Side-chain swaps in a minibinder against Alicyclobacillus 8-oxo-dGTPase

A loop phenylalanine marked this site on the 8-oxo-dGTPase of Alicyclobacillus, beside strands bearing leucines, valines, a tryptophan and an arginine. The binder was an 89-residue helical protein that met this surface mainly through its second helix. Every structure and outcome described here was computed, and none rests on a binding measurement.

Target sequence: MQGEWFTPAKHLTFDCALRDPEPHSVLVFARLFDGCLWVCHRARGWELPGGKVERGEAPDEAASREVFEESGALVDGLTWIAQYAIVLRDGREVSKWVYVADVIDVKARPRTSETTAVRLVPWAIGRQAFAEDEQSPIVKDDVFATLFARVASLCQGR

Starting binder sequence: SKKETIKKLEETLKKTKEANVKEGGKNNKEYLKIEIYLYAAISFVSQGKPFEKAIAELKSALRLAQGMDSSEDVEEIKKMVKEAIDMLS

In silico complex, binder last:
């Protein structure tokens, strides 16, 4: 199996004025109550729903689609919260948009999903719900840790 | 068996969804959490032994249901979850 490409994330910003209008991909905090959905990607391990924005697709459409494809959940109230940059295998630096959304329904995860399981994990626990070797490189990154802490604080307070 | 347990969990899931609709969404978030715990348990059972992760999710569903106001539907859901835990134990 081809190894998953990963580089440390960078340029995290919560300022919507700095948004790249054409993000490459999205990451979604699909929240419910005191936690959010985590998904187990076949190749990477436990992480949050997300993926590439497809050709002709708006970023918020991609966010909803990826949450459903990876977790079976339906979301509403998509709110852009952050952006950060990643470097692709071909060396391009691209932007990822981060959304918070509310889970409003749950259906069976599609059989074609690239994920093997979905869990609702409390904000207070986060990635600590999983053994180190089960965690995606994405969630072990320092930018992700800062992002998660900020989002968890906002969601637990309100 | 694994197949029997998954069938029981799918029945529990259907019951949970029906209860949520019947109540008009009064406890929508609680029922959705239970449904997510049930889907997680189904996934872990499908992966095979050991079943500790599946049982942990079912115990979370049970604990949440135990904290809800009692009703005929909630009591049935609690019973079905307990039975599924027993089948895996």
């Amino acid at each position: 199996m081809q190894g998953e490409w990963f580089t440390p994330a960078k340029h995290l910003t919560f300022d919507c004025a700095l948004r790249d209008p054409e993000p490459h991909s999205v990451l979604v905090f699909a929240r419910l109550f005191d936690g959010c959905l985590w998904v187990c990607h076949r190749a990477r391990g436990w992480e949050l729903p997300g993926g590439k924005v497809e050709r002709g697709e708006a970023p918020d459409e991609a966010a909803s689609r990826e949450v459903f494809e990876e977790s079976g959940a339906l979301v509403d109230g998509l709110t852009w919260i952050a952006q950060y940059a990643i470097v692709l295998r071909d060396g391009r630096e691209v932007s990822k948009w981060v959304y918070v959304a509310d889970v409003i329904d749950v259906k069976a995860r599609p059989r074609t999903s690239e994920t093997t399981a979905v869990r609702l994990v409390p904000w207070a626990i986060g990635r600590q719900a999983f053994a180190e070797d089960e965690q995606s490189p994405i969630v072990k990154d320092d930018v992700f840790a800062t992002l998660f802490a900020r989002v968890a604080s906002l969601c637990q307070g309100r | 068996s694994k197949k029997e347990t998954i069938k029981k969990l799918e029945e529990t899931l259907k019951k949970t969804k029906e209860a949520n609709v019947k109540e008009g969404g009064k406890n929508n978030k609680e029922y959705l959490k239970i449904e997510i715990y049930l889907y997680a348990a189904i996934s872990f059972v499908s992966q095979g032994k050991p079943f500790e992760k599946a049982i942990a999710e079912l115990k979370s569903a049970l604990r949440l249901a135990q904290g809800m106001d009692s009703s005929e539907d909630v009591e049935e859901i609690k019973k079905m979850v307990k039975e599924a835990i027993d089948m895996l134990s």

The first mutant carried L64V, in helix 3, where the leucine had no lasting contact with the target. With this swap, the binder was predicted to bind more tightly. The valine made no lasting contact either, but binder Y37 now rested against target L120. The effect was probably indirect, perhaps a change in how the helices settled together. This mutant became the parent sequence.

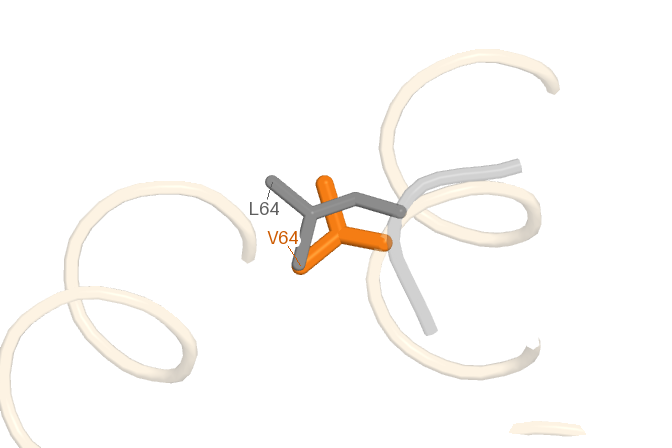
L64V, with no target residue near enough to draw; close-ups show old side chains in gray, new ones in orange and target residues in blue. Only one of the repeated predictions is pictured each time, with dashes for its possible hydrogen bonds; the description keeps to bonds found in a majority of the models.

Y39L/Q47N altered helix 2, where Y39 lay along target V106, K107 and A108 and hydrogen-bonded to the A108 backbone, while Q47 grazed target T116 and A117. No real effect on affinity was expected, and the parent sequence stayed. L39 kept only target V106, and N47 bonded to the backbone of target T116. The new bond may have offset the tyrosine's lost contacts, or neither mattered much.

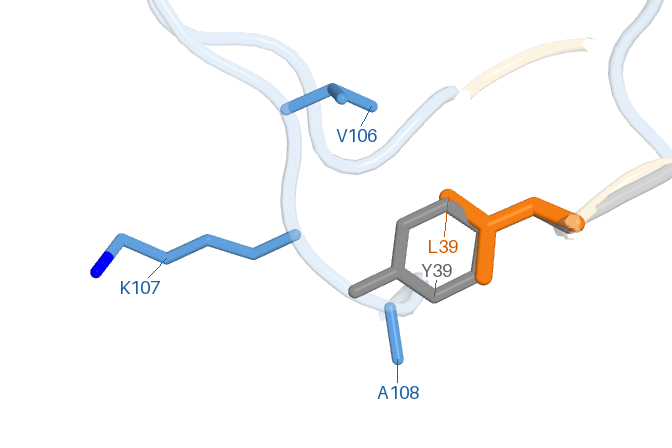
Y39L beside target V106, K107 and A108.

L32N/Y39M/F44M replaced binder L32, which touched target I104 and D105, Y39, which covered target V106 to A108, and F44, which leaned on target W46 and R119. This mutant was expected to bind far more weakly than the parent sequence. It could not be placed reliably on the target. Losing a leucine and two aromatic rings plausibly removed too much nonpolar surface, though no one swap could be blamed.

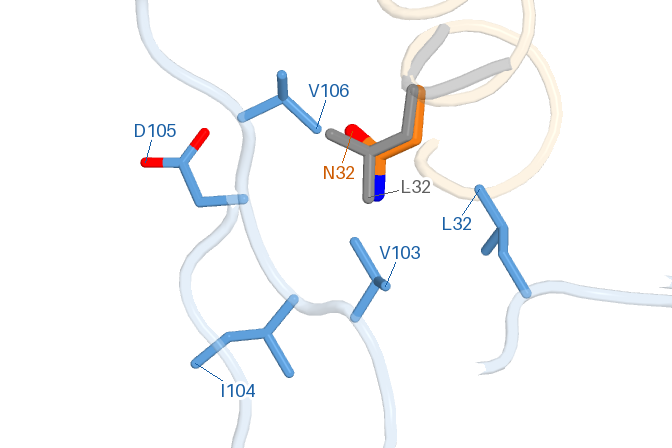
Binder L32N, laid onto the parent's pose, with target L32, V103, I104, D105 and V106.

In K17E/K33R/I36M, the original K17, in helix 1, had bonded to the backbone of target V106. K33 had touched target L32, F33 and L120 and formed a salt bridge with D34, and I36 had sat against target L37 and V106. With these swaps, the modelled binder held the target much less tightly. Its pose changed: E17 had no stable partner, R33 kept only target F33, and M36 moved to target L120, V121 and P122. Glutamate cannot donate lysine's hydrogen bond, which may have contributed.

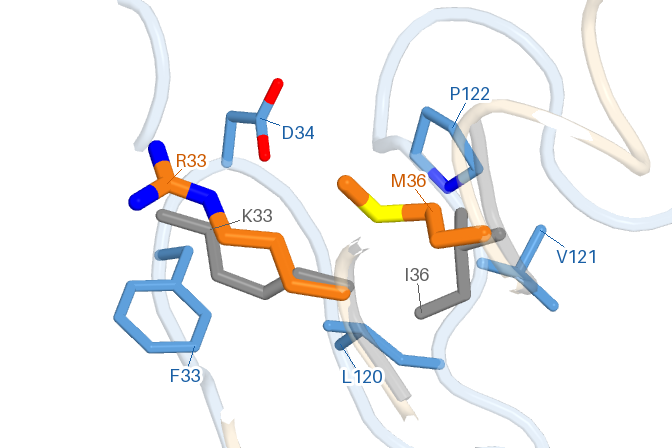
I36M and K33R with target F33, D34, L120, V121 and P122, the old binder laid onto the new pose.

K17L/N28D/Q47E changed the same lysine along with two marginal residues, N28 near target I104 and Q47 near target T116 and A117. The predicted effect on affinity was strongly detrimental. No dependable pose emerged. Leucine could not have kept the bond to target V106, and two new carboxylates may have been costly to bring near the surface, but these causes were not separated.

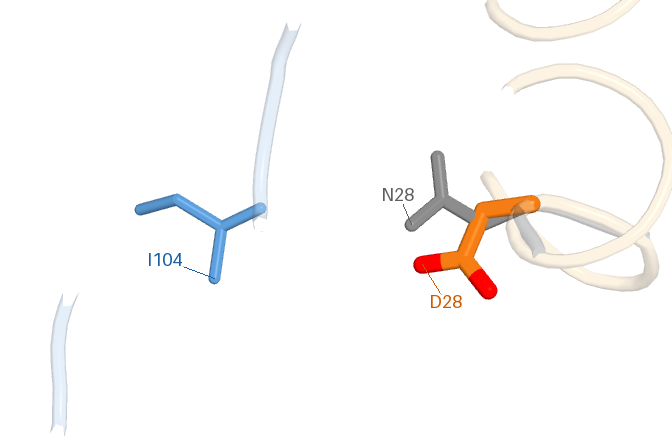
N28D near target I104, with the mutant laid onto the parent's pose.

I36L/F44D exchanged the isoleucine on target L37 and V106 and the phenylalanine on target W46 and R119. Compared with the parent sequence, much weaker binding was expected. L36 kept both partners and added target L120, and D44 formed a salt bridge with target R119. Binder E30 reached target F33 and binder Q47 bonded to the target T116 backbone, but Y37 left target L120 and S43 left target R109 and A117. A charge pair was probably poor compensation for the ring, although the leucine may have shared the blame.

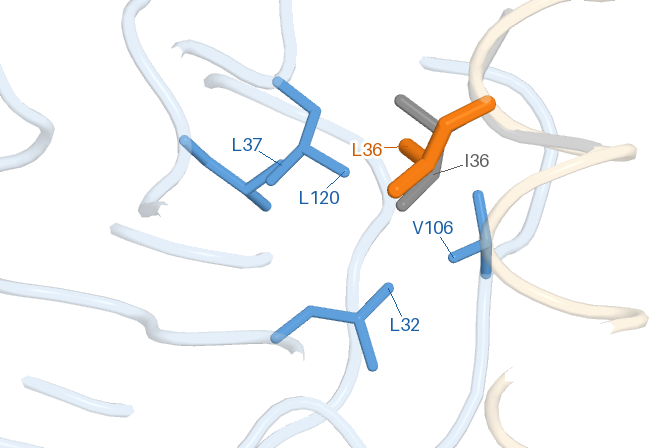
I36L among target L32, L37, V106 and L120.

I36M was then made alone, again replacing the contact with target L37 and V106. With methionine here, the binder was predicted to bind far less tightly. Its position on the target became uncertain. This swap was therefore damaging by itself, likely because a long, flexible chain fitted this nonpolar patch less well than a compact, branched one.

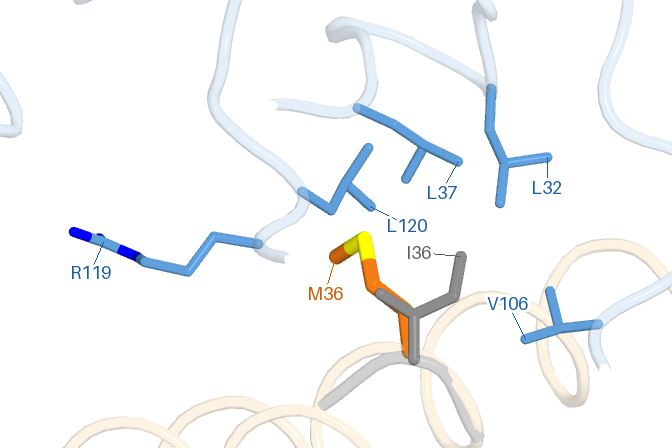
I36M, laid onto the parent's pose, with target L32, L37, V106, R119 and L120.

K33L removed the lysine that lay across target L32, F33 and L120 and paired with D34. The computed effect on affinity was severely detrimental. L33 retained target F33 and L120, and binder E30 gained target F33, but the salt bridge went. Along the helix, I36 lost target L37, Y37 lost target L120, and S43 lost its bond to target R109. Such scattered losses suggested that the bulky, branched leucine disturbed the seating of the whole helix.

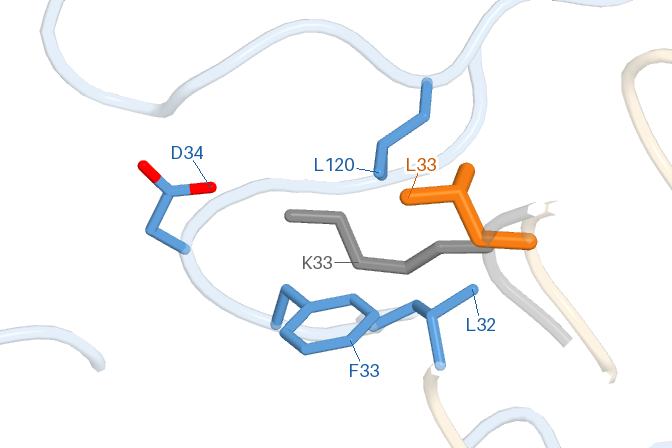
K33L beside target L32, F33, D34 and L120.

I36V/A40S shortened the isoleucine on target L37 and V106 and added a hydroxyl to an alanine that just reached target V118 and R119. This mutant was expected to bind more tightly than the parent sequence, and it replaced it. V36 touched target L37, V106 and L120, while S40 hydrogen-bonded to the backbone of target V118. Valine preserves isoleucine's branching next to the backbone with less bulk, so either a closer fit or the new bond could have helped.

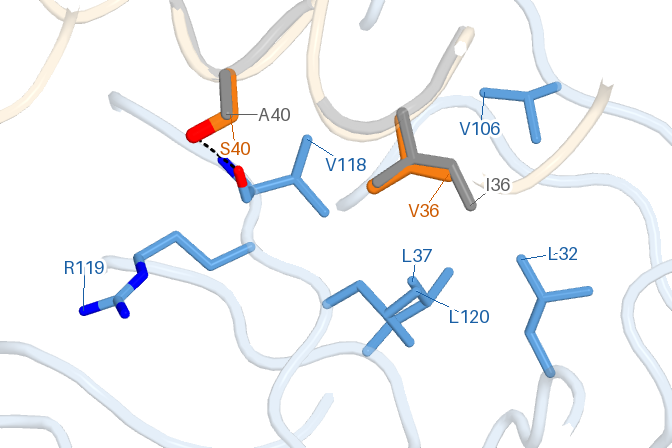
I36V and A40S with target L32, L37, V106, V118, R119 and L120.

K33A/S40A/F51P cut back the lysine on target L32, F33, D34 and L120, removed the hydroxyl bonded to target V118, and replaced a helix 3 phenylalanine with no regular target contact. With these swaps, the modelled binder bound more tightly, and it became the parent sequence. A33 touched only target F33, A40 skimmed target V118 and R119, and P51 stayed off the interface. Binder E30 took over from K29 on target F33, and binder L32 spread onto target V103 and V106. The salt bridge to target D34 was evidently dispensable here. A small residue at position 33 may have let the helix sit closer, though the proline could also have contributed.

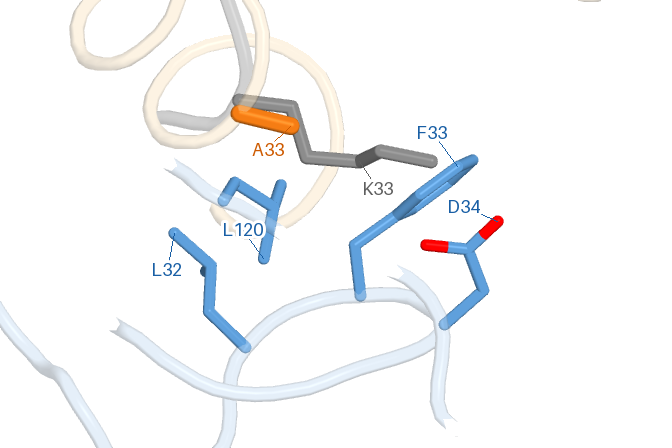
K33A beside target L32, F33, D34 and L120.

E30K/A33V changed two residues that both lay against target F33. The predicted effect on affinity was detrimental. K30 made no consistent contact, and although V33 reached target L32, F33 and L120, binder L32 came off target V106 and binder V64 lost a contact it had by now made with target F33. Extra bulk at position 33 may have lifted the helix, or the charge reversal may have been responsible.

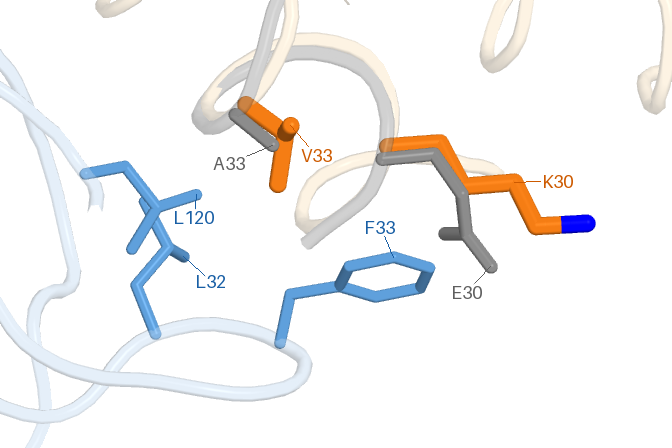
A33V and E30K with target L32, F33 and L120.

E30I/F44I/E57K replaced E30 on target F33, F44 on target W46 and R119, and helix 3 residue E57, which formed a salt bridge with that arginine. Far weaker binding than the parent sequence's was expected. There was no trustworthy pose to inspect. Target R119 would have faced a like charge while also losing its aromatic neighbor, a plausible cause that was not tested alone.

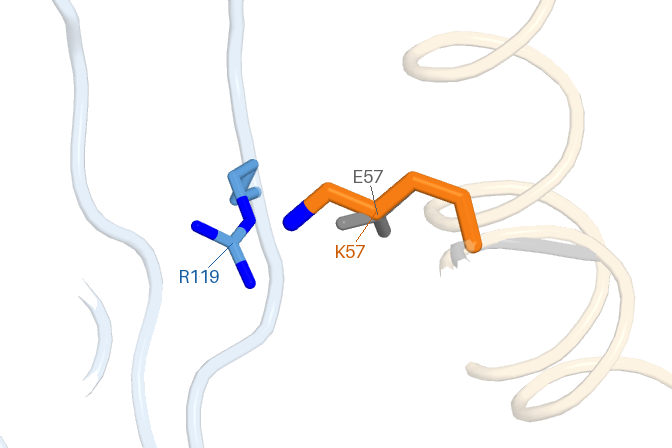
E57K near target R119, with the mutant laid onto the parent's pose.

K29S/Y39L/A40T involved K29, now only brushing target L32 and F33, the tyrosine along target V106 to A108, and the alanine near target V118 and R119. With these swaps, the binder was predicted to bind about as tightly, and the parent sequence was kept. S29 and T40 bonded to the backbones of target F33 and V118, respectively. T40 also met target R119, which binder F44 gave up, and L39 scarcely reached the target. Gains and losses may have cancelled.

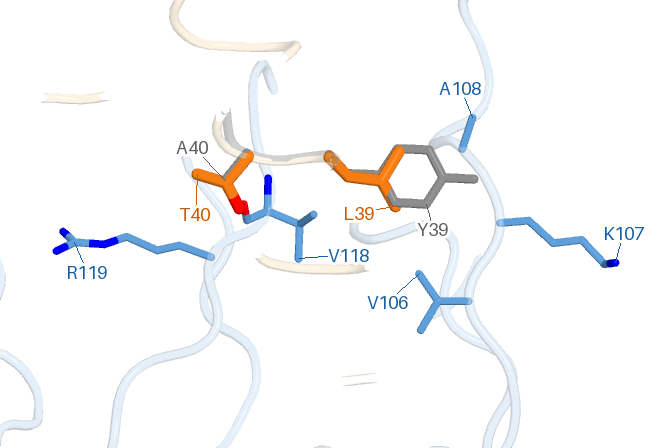
Y39L and A40T with target V106, K107, A108, V118 and R119.

S43L replaced the helix 2 serine that hydrogen-bonded to target R109 and rested on A117. Its effect on computed affinity was highly detrimental. L43 instead met target I125, outside the original site, while binder V36 lost target R119 and binder F44 lost target W46. Leucine lacks the hydroxyl and was probably too large for the serine's place, forcing the binder to shift.

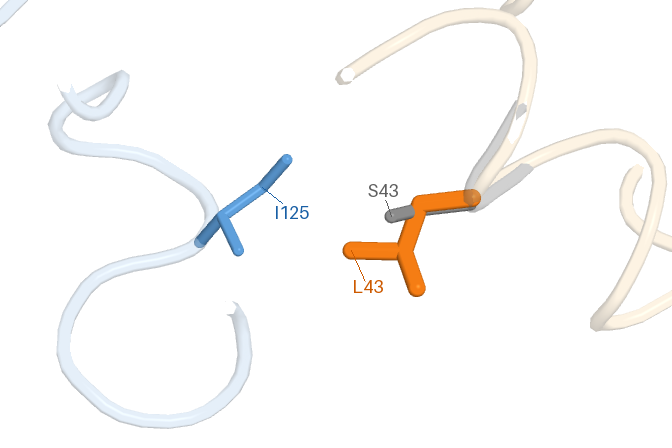
S43L with target I125, the old binder laid onto the new pose.

K29I/A33L/F44V put branched nonpolar residues in place of the lysine near target L32 and F33, the alanine on target F33, and the ring on target W46 and R119. The mutant was expected to bind much more weakly than the parent sequence. No convincing complex formed, so contacts could not explain the result, but it agreed with the earlier damage from leucine alone at position 33.

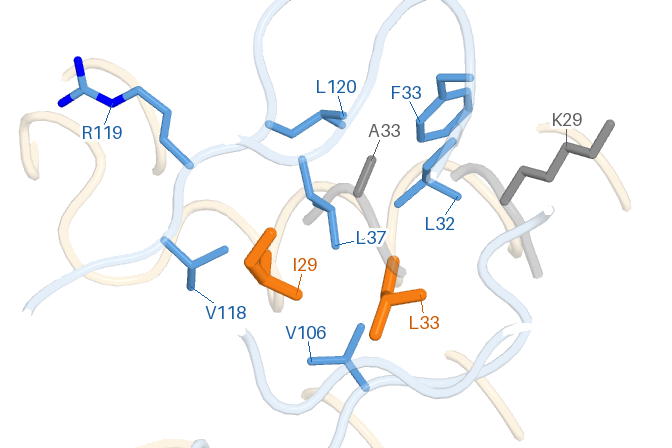
A33L and K29I, laid onto the parent's pose, with target L32, F33, L37, V106, V118, R119 and L120.

N28M/L32Y/F44H changed N28 at the edge of target I104, binder L32 on target L32 and V103 to V106, and F44 on target W46 and R119. With these swaps, the modelled binder bound less tightly. Y32 kept all the leucine's partners except target V103 and bonded to the target I104 backbone, but M28 and H44 held no lasting contacts. Binder E35 moved from target D105 to V106, and binder S43 lost its bond to target R109. The smaller, more polar histidine may have loosened that end of the helix.

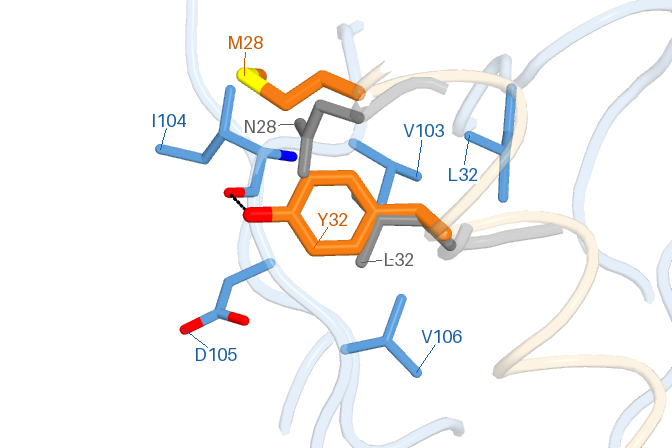
Binder L32Y and N28M with target L32, V103, I104, D105 and V106.

N27G/Y37K/S43N swapped a loop asparagine with no stable target contact, the tyrosine on target L120, and the serine on target R109 and A117. This mutant was expected to bind far more weakly than the parent sequence. G27 stayed clear and K37 hardly reached target L120. N43 kept target A117 but bonded to the T116 backbone instead of R109. Binder K29 regained target F33, while binder F44 left target W46. Thinner cover of target L120 and a larger residue at position 43 were both plausible causes.

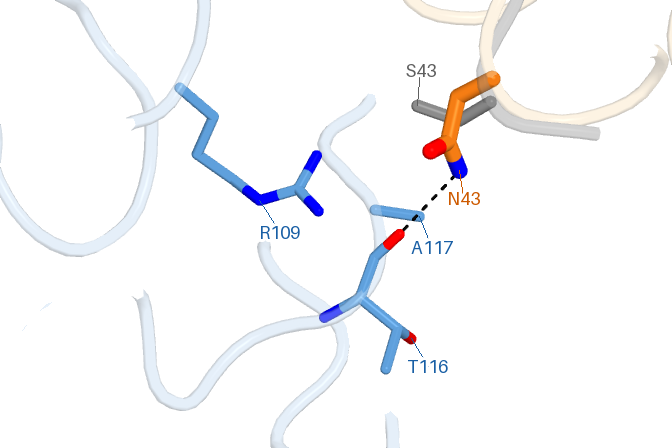
S43N beside target R109, T116 and A117.

The best design overall came from the K33A/S40A/F51P mutant and differed from the start by K33A/I36V/F51P/L64V. It was predicted to bind far more tightly than the starting binder, with a confidently modelled interface.

Final binder sequence: SKKETIKKLEETLKKTKEANVKEGGKNNKEYLAIEVYLYAAISFVSQGKPPEKAIAELKSALRVAQGMDSSEDVEEIKKMVKEAIDMLS

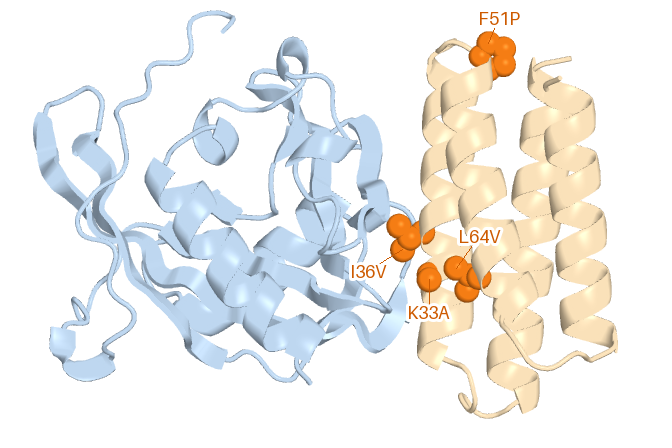
The final complex, with the target in pale blue, the binder in pale orange and side chains that differ from the start as orange spheres.

The predictions favored a helix lying close against the target's strands, with small side chains at its center. These were alanine at binder position 33 against target F33, a compact branched residue such as valine at 36 against target L37, V106 and L120, and serine at 43 bonding to target R109. Larger nonpolar residues flanked them: leucine at 32 on target V103 to V106, tyrosine at 37 on target L120, and phenylalanine at 44 on target W46 and R119. Every mutant lacking that phenylalanine fared worse, though it was never changed alone. The case for binder K17 on the target V106 backbone, E30 on target F33 and E57 on target R119 likewise rested on combined swaps. In helix 3, valine was preferred to leucine at 64.

Binder positions 39, 40 and 47 tolerated some variation. The clearest things to avoid were leucine at 33 or 43 and methionine at 36, each of which sharply weakened predicted binding on its own. Even on this largely nonpolar site, the models favored a close fit over added hydrophobic bulk.